# A nanobody against the helical face of mono-oxygenase ydhR

The nanobody covers a mostly helical surface of mono-oxygenase ydhR from Alphaproteobacteria, where a patch of tryptophans lies beside small and charged side chains. All structures and binding effects described here are computed predictions, not measurements.

Target sequence: MIIALVQIPRSPKPPAEAAIKGGLASAPIYREVKGLISKHYLNGEAGGGGVYMFDTAENAQAWFNDEWPAWMESRFGTRPTLTIYDCHVVVDNVAGEVRVDGEPAELPA

Starting nanobody: QVQLVESGGGVVQPGRSLRLSCAASGFIDDNSIIGWYRQAPGKQRELVASIFLADGDTYYADSVKGRFTISRDNSKNTMYLQMNSLKPEDTAVYYCAKHAITAGGRLSSVWGQGTQVTVSS

In silico complex, binder last:
Amino acid sequence: MIIALVQIPRSPKPPAEAAIKGGLASAPIYREVKGLISKHYLNGEAGGGGVYMFDTAENAQAWFNDEWPAWMESRFGTRPTLTIYDCHVVVDNVAGEVRVDGEPAELPA
Amino acid sequence: QVQLVESGGGVVQPGRSLRLSCAASGFIDDNSIIGWYRQAPGKQRELVASIFLADGDTYYADSVKGRFTISRDNSKNTMYLQMNSLKPEDTAVYYCAKHAITAGGRLSSVWGQGTQVTVSS
């Protein structure tokens, strides 16, 4: 499992209605991204961005390819930062499970 | 694969206007971003203006804001860049580009061949 943190430096922070509208406009794109498990759209005082969870490093690298910085710049007028993390352990209280590398895991006794 | 062809470039005097066209050879998905870029001699290609087709949201570089307008023909696969109050600094080859997700779920870009704009006093 991979987490990608994308940060887009911009100001001022848009109001929630504008952020929701923008997120929903782009959501169909992310529905088609291979291996993308989830994306959380970020709207903060320091800027925008996204938290992406991918199933594999290969699928994350395929999305964050050489075209990606230009694509982001074409929309937002600035190049984002990208930080990649290995994500081995996930606590998912909605599903009621802990996962290790995407598989349900038993907690230690 | 969609092809893009720019037209409308030329030689004009400072203060005049030009309208660039970007004709697409086929379907452009509304999840596409259309951008106009320019490259002056000895410089790197830079983004001038863009539009996200899904919601019509636009971006303009500071150097052209208020002078240039990106638009799309509602009934055609043609995008435009209206360039007003042209300056010698606007002299460049202008490129149209499409940025979209391909059927393989990956980002891909298509570029036109470019059209020359020359603003000379």
């Amino acid at each position: 499992m991979i987490i990608a943190l994308v940060q887009i430096p911009r100001s001022p922070k848009p109001p929630a209605e504008a952020a929701i509208k923008g997120g929903l406009a782009s959501a169909p794109i992310y529905r088609e991204v291979k291996g993308l498990i989830s994306k959380h759209y970020l709207n903060g005082e320091a800027g925008g961005g996204g938290v992406y969870m991918f199933d594999t490093a290969e699928n994350a690298q395929a999305w964050f390819n050489d075209e990606w910085p230009a694509w982001m710049e074409s929309r937002f007028g600035t190049r984002p930062t990208l930080t990649i993390y290995d994500c081995h352990v996930v606590v998912d209280n909605v599903a009621g499970e802990v996962r290790v590398d995407g598989e349900p895991a038993e907690l230690p006794a | 694969q969609v092809q893009l062809v720019e037209s409308g470039g030329g030689v004009v005097q400072p203060g005049r206007s030009l309208r660039l066209s970007c004709a697409a050879s086929g379907f452009i998905d509304d999840n596409s971003i259309i951008g106009w870029y320019r490259q002056a001699p000895g410089k790197q290609r830079e983004l001038v203006a863009s539009i996200f087709l899904a919601d019509g949201d636009t971006y303009y570089a500071d150097s052209v804001k208020g002078r240039f307008t990106i638009s799309r023909d509602n009934s055609k696969n043609t995008m435009y860049l209206q360039m007003n109050s042209l300056k010698p600094e606007d002299t460049a080859v202008y490129y149209c580009a499409k940025h979209a997700i391909t059927a393989g779920g990956r980002l891909s870009s298509v570029w036109g061949q470019g059209t020359q704009v020359t603003v000379s006093s």

Numbering is sequential along each chain, not by an antibody scheme. Each step mutates the reference, meaning the best nanobody so far.

## CDR2 and the base of CDR3

Ser50 in the binder's CDR2 hydrogen-bonds to the backbone of target Ser74. What happens to binding in the S50H variant?

Result: It likely goes down, so Ser50 stays. His50 keeps the bond and presses against target Ser74 and Arg75, but the pose shifts. Despite new contacts elsewhere, binder Leu47 leaves target Ser74, and binder Phe52 leaves target Ala25 and Ser26. The ring may be too bulky here.

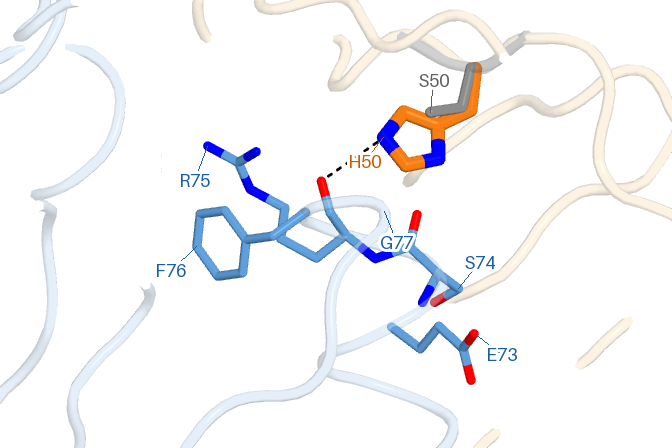
S50H near target Ser74 and Arg75, with the old binder laid onto the new pose, the old side chain gray, the new one orange and target residues blue. Here and below, any dashes link polar atoms that lie close in one sampled model; the description keeps to bonds found in a majority of the models.

Binder His99, in CDR3, rests against target Trp71 and Ser74. Does H99L damage binding?

Result: It doesn't; predicted binding is stable, and the reference is unchanged. Leu99 touches target Ala70 and Trp71 but not Ser74, apparently an even trade.

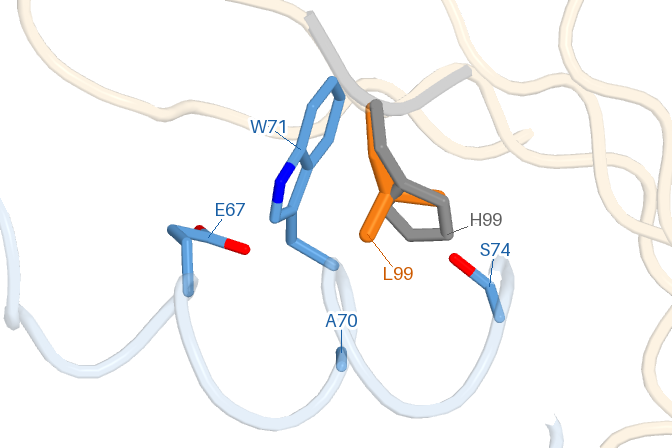
H99L beside target Ala70, Trp71 and Ser74.

Binder Ala100 has no steady contact with the target. Is binding preserved in the A100G variant?

Result: Preserved and greatly improved, by prediction, so A100G enters the reference. Gly100 has no steady contact either, leaving the gain unexplained by contacts. Glycine may let CDR3 adopt a shape that a side chain hinders.

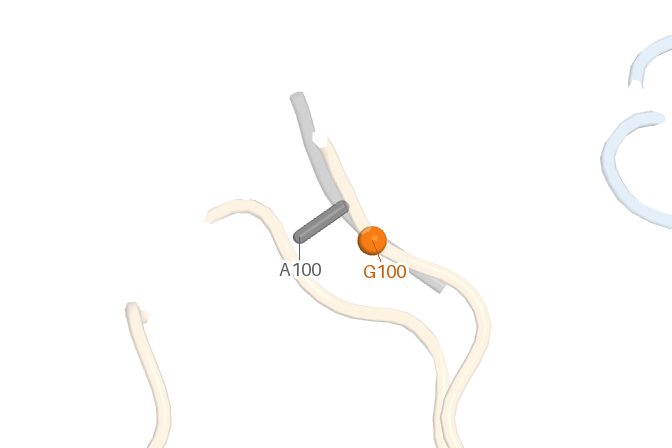
A100G, with no target residue close enough to be drawn.

## CDR3 on the tryptophan patch

Binder Arg106 touches target Ala62, while binder Leu107 lies against target Trp63, Trp68 and Trp71 and makes a backbone hydrogen bond to Asn65. Is R106G+L107V favourable or unfavourable for binding?

Result: Unfavourable in the model, and neither mutation is kept. Val107 retains leucine's contacts and adds target Glu67, which also gains a backbone bond from binder Ser109. Gly106 only grazes the target. Lost packing or a looser loop could be responsible, but the mutations' effects cannot be separated.

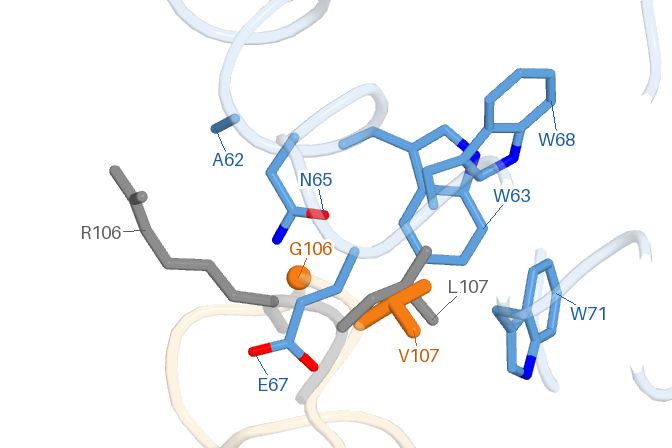
R106G+L107V with target Ala62, Trp63, Glu67, Trp68 and Trp71.

Binder Ile101 contacts target Ile29 and Trp63, and binder Leu107 still covers the tryptophans. Does I101L+L107P tend to improve or spoil binding?

Result: It is predicted to improve it, and both mutations join the reference. Leu101 meets target Trp63 and Trp71. Pro107 keeps leucine's contacts and also packs against target Asn65 and Glu67. Target Trp71 gains a hydrogen bond with the backbone of binder Gly100 and loses touch with binder Ile33. Proline may stiffen the loop usefully, though this step cannot apportion credit.

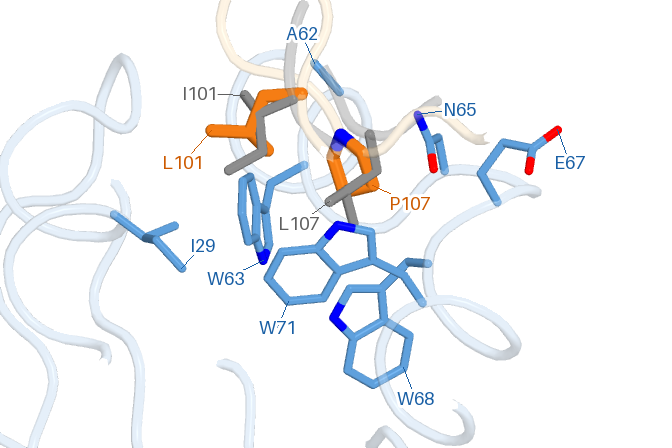
I101L+L107P among target Ile29, Trp63, Asn65, Trp68 and Trp71.

The backbone of binder Gly100 now bonds to target Trp71. What happens to binding with G100E?

Result: It likely goes down, and Gly100 remains. Glu100 makes the same bond and gains no partner, so the cost may lie in loop strain or a poorly accommodated charge.

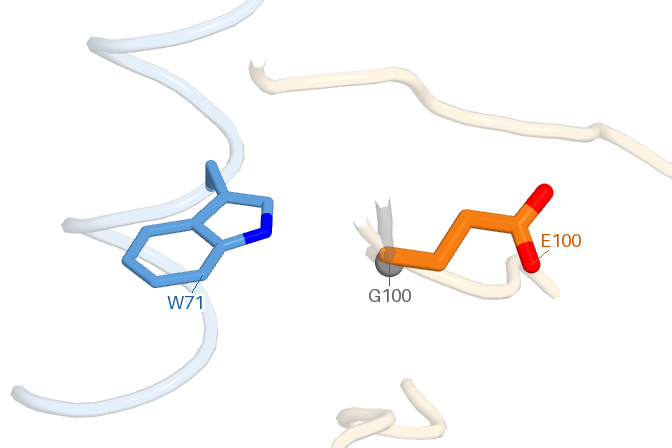
G100E beside target Trp71.

## CDR2 and CDR3 across the helices

Binder Ser50 bonds to the backbone of target Ser74, and binder Arg106 leans on target Ala62. Does S50T+R106K damage binding?

Result: It does; predicted binding suffers, and the pair is dropped. Lys106 still touches target Ala62. Thr50 keeps the bond and packs against target Ser74, which loses its contact with binder Leu47. Crowding by the added methyl group is plausible, but lysine may contribute.

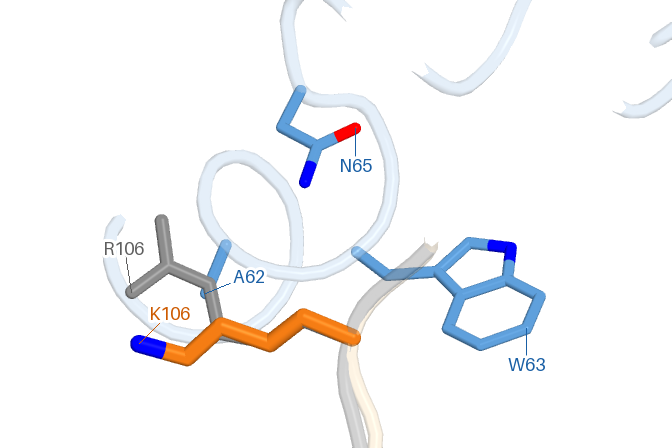
R106K near target Ala62, Trp63 and Asn65.

S50E places a longer, acidic side chain where the binder's serine bonds to target Ser74. Is binding preserved?

Result: No, it is predicted to fall sharply, and serine stays. The variant cannot be placed reliably on the target, so its contacts are unknown. Glutamate is probably too large, and it cannot donate a hydrogen bond as serine's hydroxyl can.

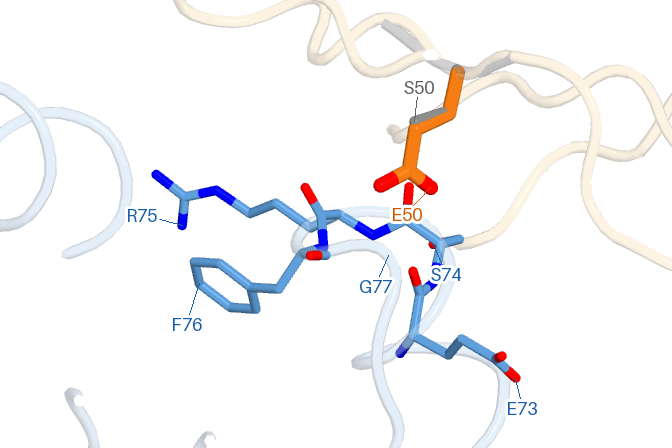
S50E laid onto the earlier design's pose, near target Glu73, Ser74 and Arg75.

Binder Phe52 spans target Ala25, Ser26, Ile29 and Arg75, while binder Gly100 bonds to target Trp71. Is F52L+G100R favourable or unfavourable?

Result: Strongly unfavourable for computed binding, so both are discarded. No trustworthy arrangement of the complex emerges. Losing the broad aromatic ring, forcing arginine into the loop, or both could be the cause.

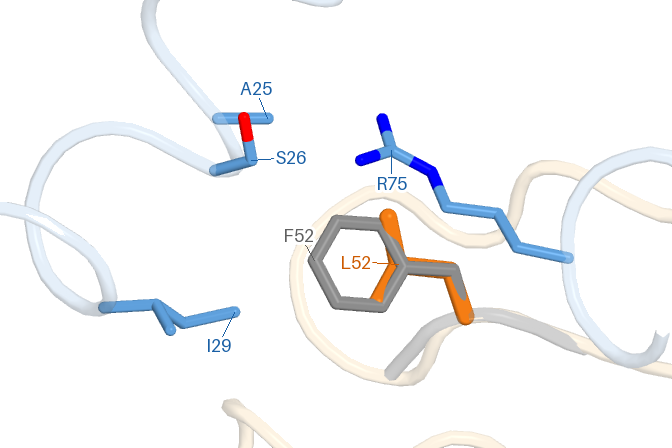
F52L laid onto the earlier design's pose, with target Ala25, Ser26, Ile29 and Arg75.

In the reference, binder Asp55 touches target Ala25. Would D55E tend to improve or spoil binding?

Result: It is expected to spoil it, and Asp55 is retained. Glu55 keeps target Ala25, reaches Lys21 and forms a salt bridge with Arg75. These added contacts do not explain the decline.

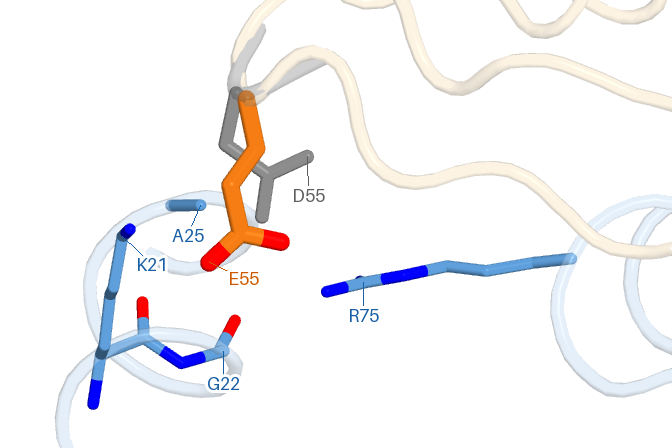
D55E beside target Lys21, Ala25 and Arg75.

Binder Tyr59 lies against target Gly77, and binder Gly100 bonds to target Trp71. What happens to binding with Y59V+G100P?

Result: It likely drops steeply, and the reference stands. Val59 touches target Phe76 instead. Pro100 hardly reaches target Trp71, which now bonds to the backbone of binder His99. Proline may distort the loop, although removing tyrosine could also matter.

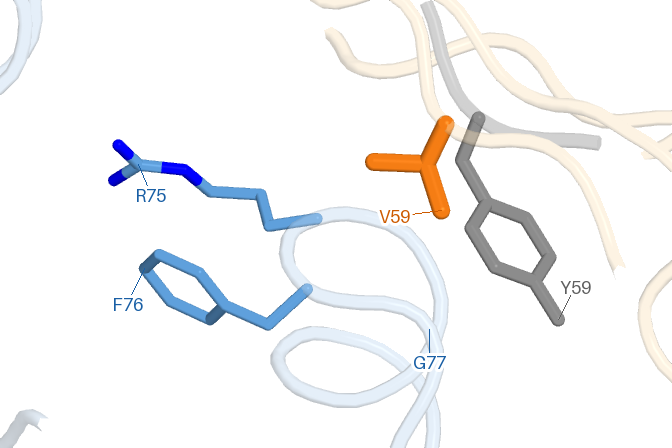
Y59V near target Arg75, Phe76 and Gly77.

Y59I+P107K replaces the binder's tyrosine at target Gly77 and its proline on the target's tryptophans. Does this damage binding?

Result: It does; modelled binding suffers badly, and neither is adopted. Ile59 merely brushes the target. Lys107 contacts the tryptophans and bonds to the backbone of target Trp63, but loses the bond to Asn65. Binder Gly100 also loses its bond to target Trp71. Gains elsewhere, including a salt bridge from binder Asp57 to target Arg75, apparently cannot compensate.

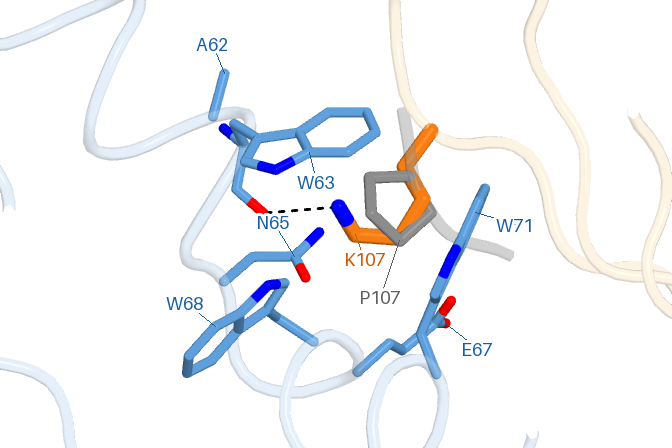
P107K with target Trp63, Asn65, Trp68 and Trp71.

## CDR3 along target Ala62 to Ser74

Binder Arg106 rests on target Ala62. Is binding preserved in the R106I variant?

Result: Yes, essentially preserved in the prediction, and the reference keeps arginine. Ile106 makes the same contact, suggesting that positive charge is dispensable here.

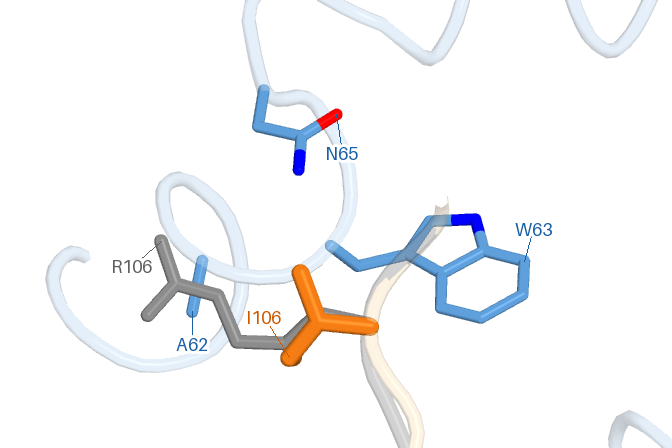
R106I beside target Ala62, Trp63 and Asn65.

Binder Gly100 bonds to target Trp71, while binder Ser108 only skims target Glu67 and Trp71. Is G100L+S108F favourable or unfavourable?

Result: Highly unfavourable, by prediction, and both are left behind. The model finds no dependable way to seat this variant. Leucine may disturb the loop as other replacements of Gly100 seem to, but the bulk of Phe108 could share the blame.

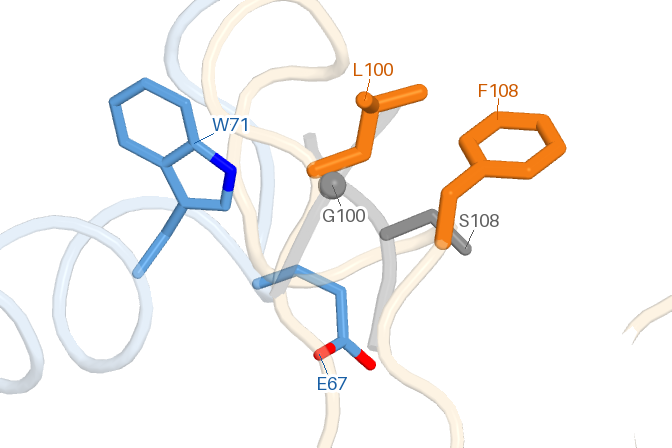
G100L+S108F laid onto the earlier design's pose, near target Glu67 and Trp71.

Binder Pro107 nestles among target Trp63, Asn65, Glu67, Trp68 and Trp71. Does P107A tend to improve or spoil binding?

Result: It is predicted to spoil it severely, so proline stays. Ala107 keeps the tryptophan contacts and the backbone bond to target Asn65, but no longer packs against Asn65 or Glu67. Proline's ring probably supplies both fuller packing and rigidity.

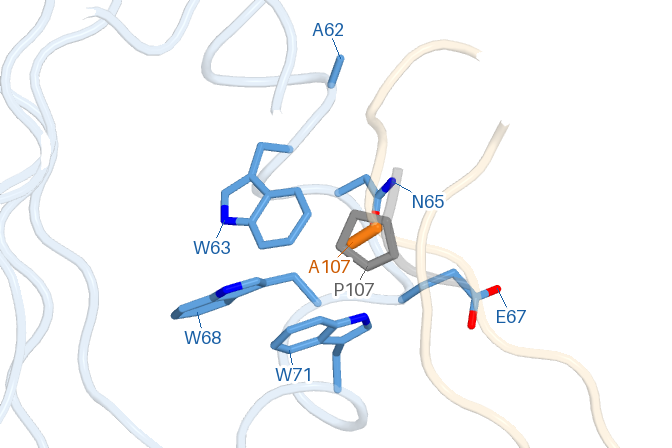
P107A among target Trp63, Asn65, Glu67, Trp68 and Trp71.

Binder His99 still sits against target Trp71 and Ser74. What happens to binding in the H99F variant?

Result: It likely goes up, and H99F enters the reference. Phe99 keeps both contacts and adds target Ala70, while binder Leu47 gains target Glu73. The larger, nonpolar ring seems to cover a stretch of helix that histidine and leucine each cover only partly.

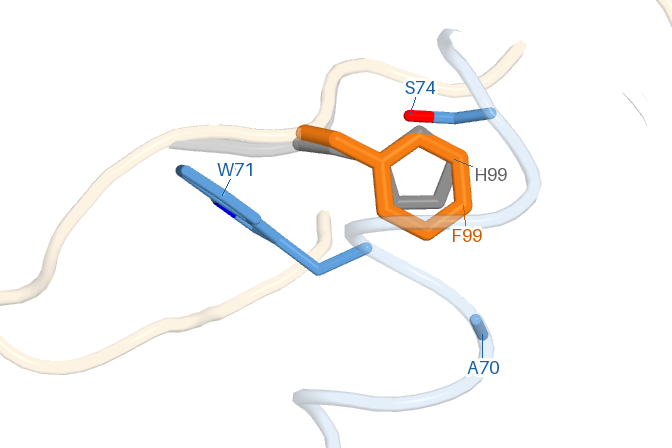
H99F beside target Ala70, Trp71 and Ser74.

## The whole interface

The best design carries H99F+A100G+I101L+L107P. It is predicted to bind far better than the starting nanobody, with a confidently modelled interface.

Final nanobody: QVQLVESGGGVVQPGRSLRLSCAASGFIDDNSIIGWYRQAPGKQRELVASIFLADGDTYYADSVKGRFTISRDNSKNTMYLQMNSLKPEDTAVYYCAKFGLTAGGRPSSVWGQGTQVTVSS

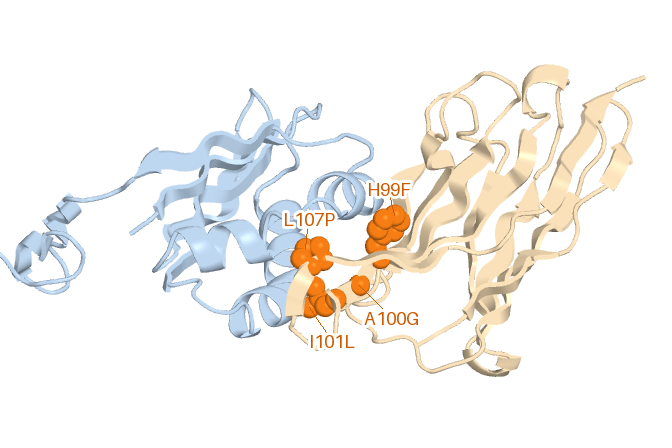
The whole final complex, with the target pale blue, the binder pale orange and side chains that differ from the start as orange spheres.

What does this target want from a binder?

The predictions favour a CDR3 that lays nonpolar side chains along the target's Trp63, Trp68 and Trp71. That means phenylalanine at binder position 99, proline at 107 and an aliphatic residue at 101, though leucine there is never tested alone. Glycine at 100 appears to enable the fit, with its backbone bonding to target Trp71. Binder position 106 accepts either arginine or isoleucine against target Ala62.

In CDR2, the predictions favour small Ser50 for its bond to the target backbone, and aspartate over glutamate at 55. The binder's aromatic Phe52 and Tyr59 seem worth keeping, although they are only replaced alongside other mutations. The changes to avoid, on the same computed evidence, are added bulk at 50, any side chain at 100 and loss of the proline ring at 107.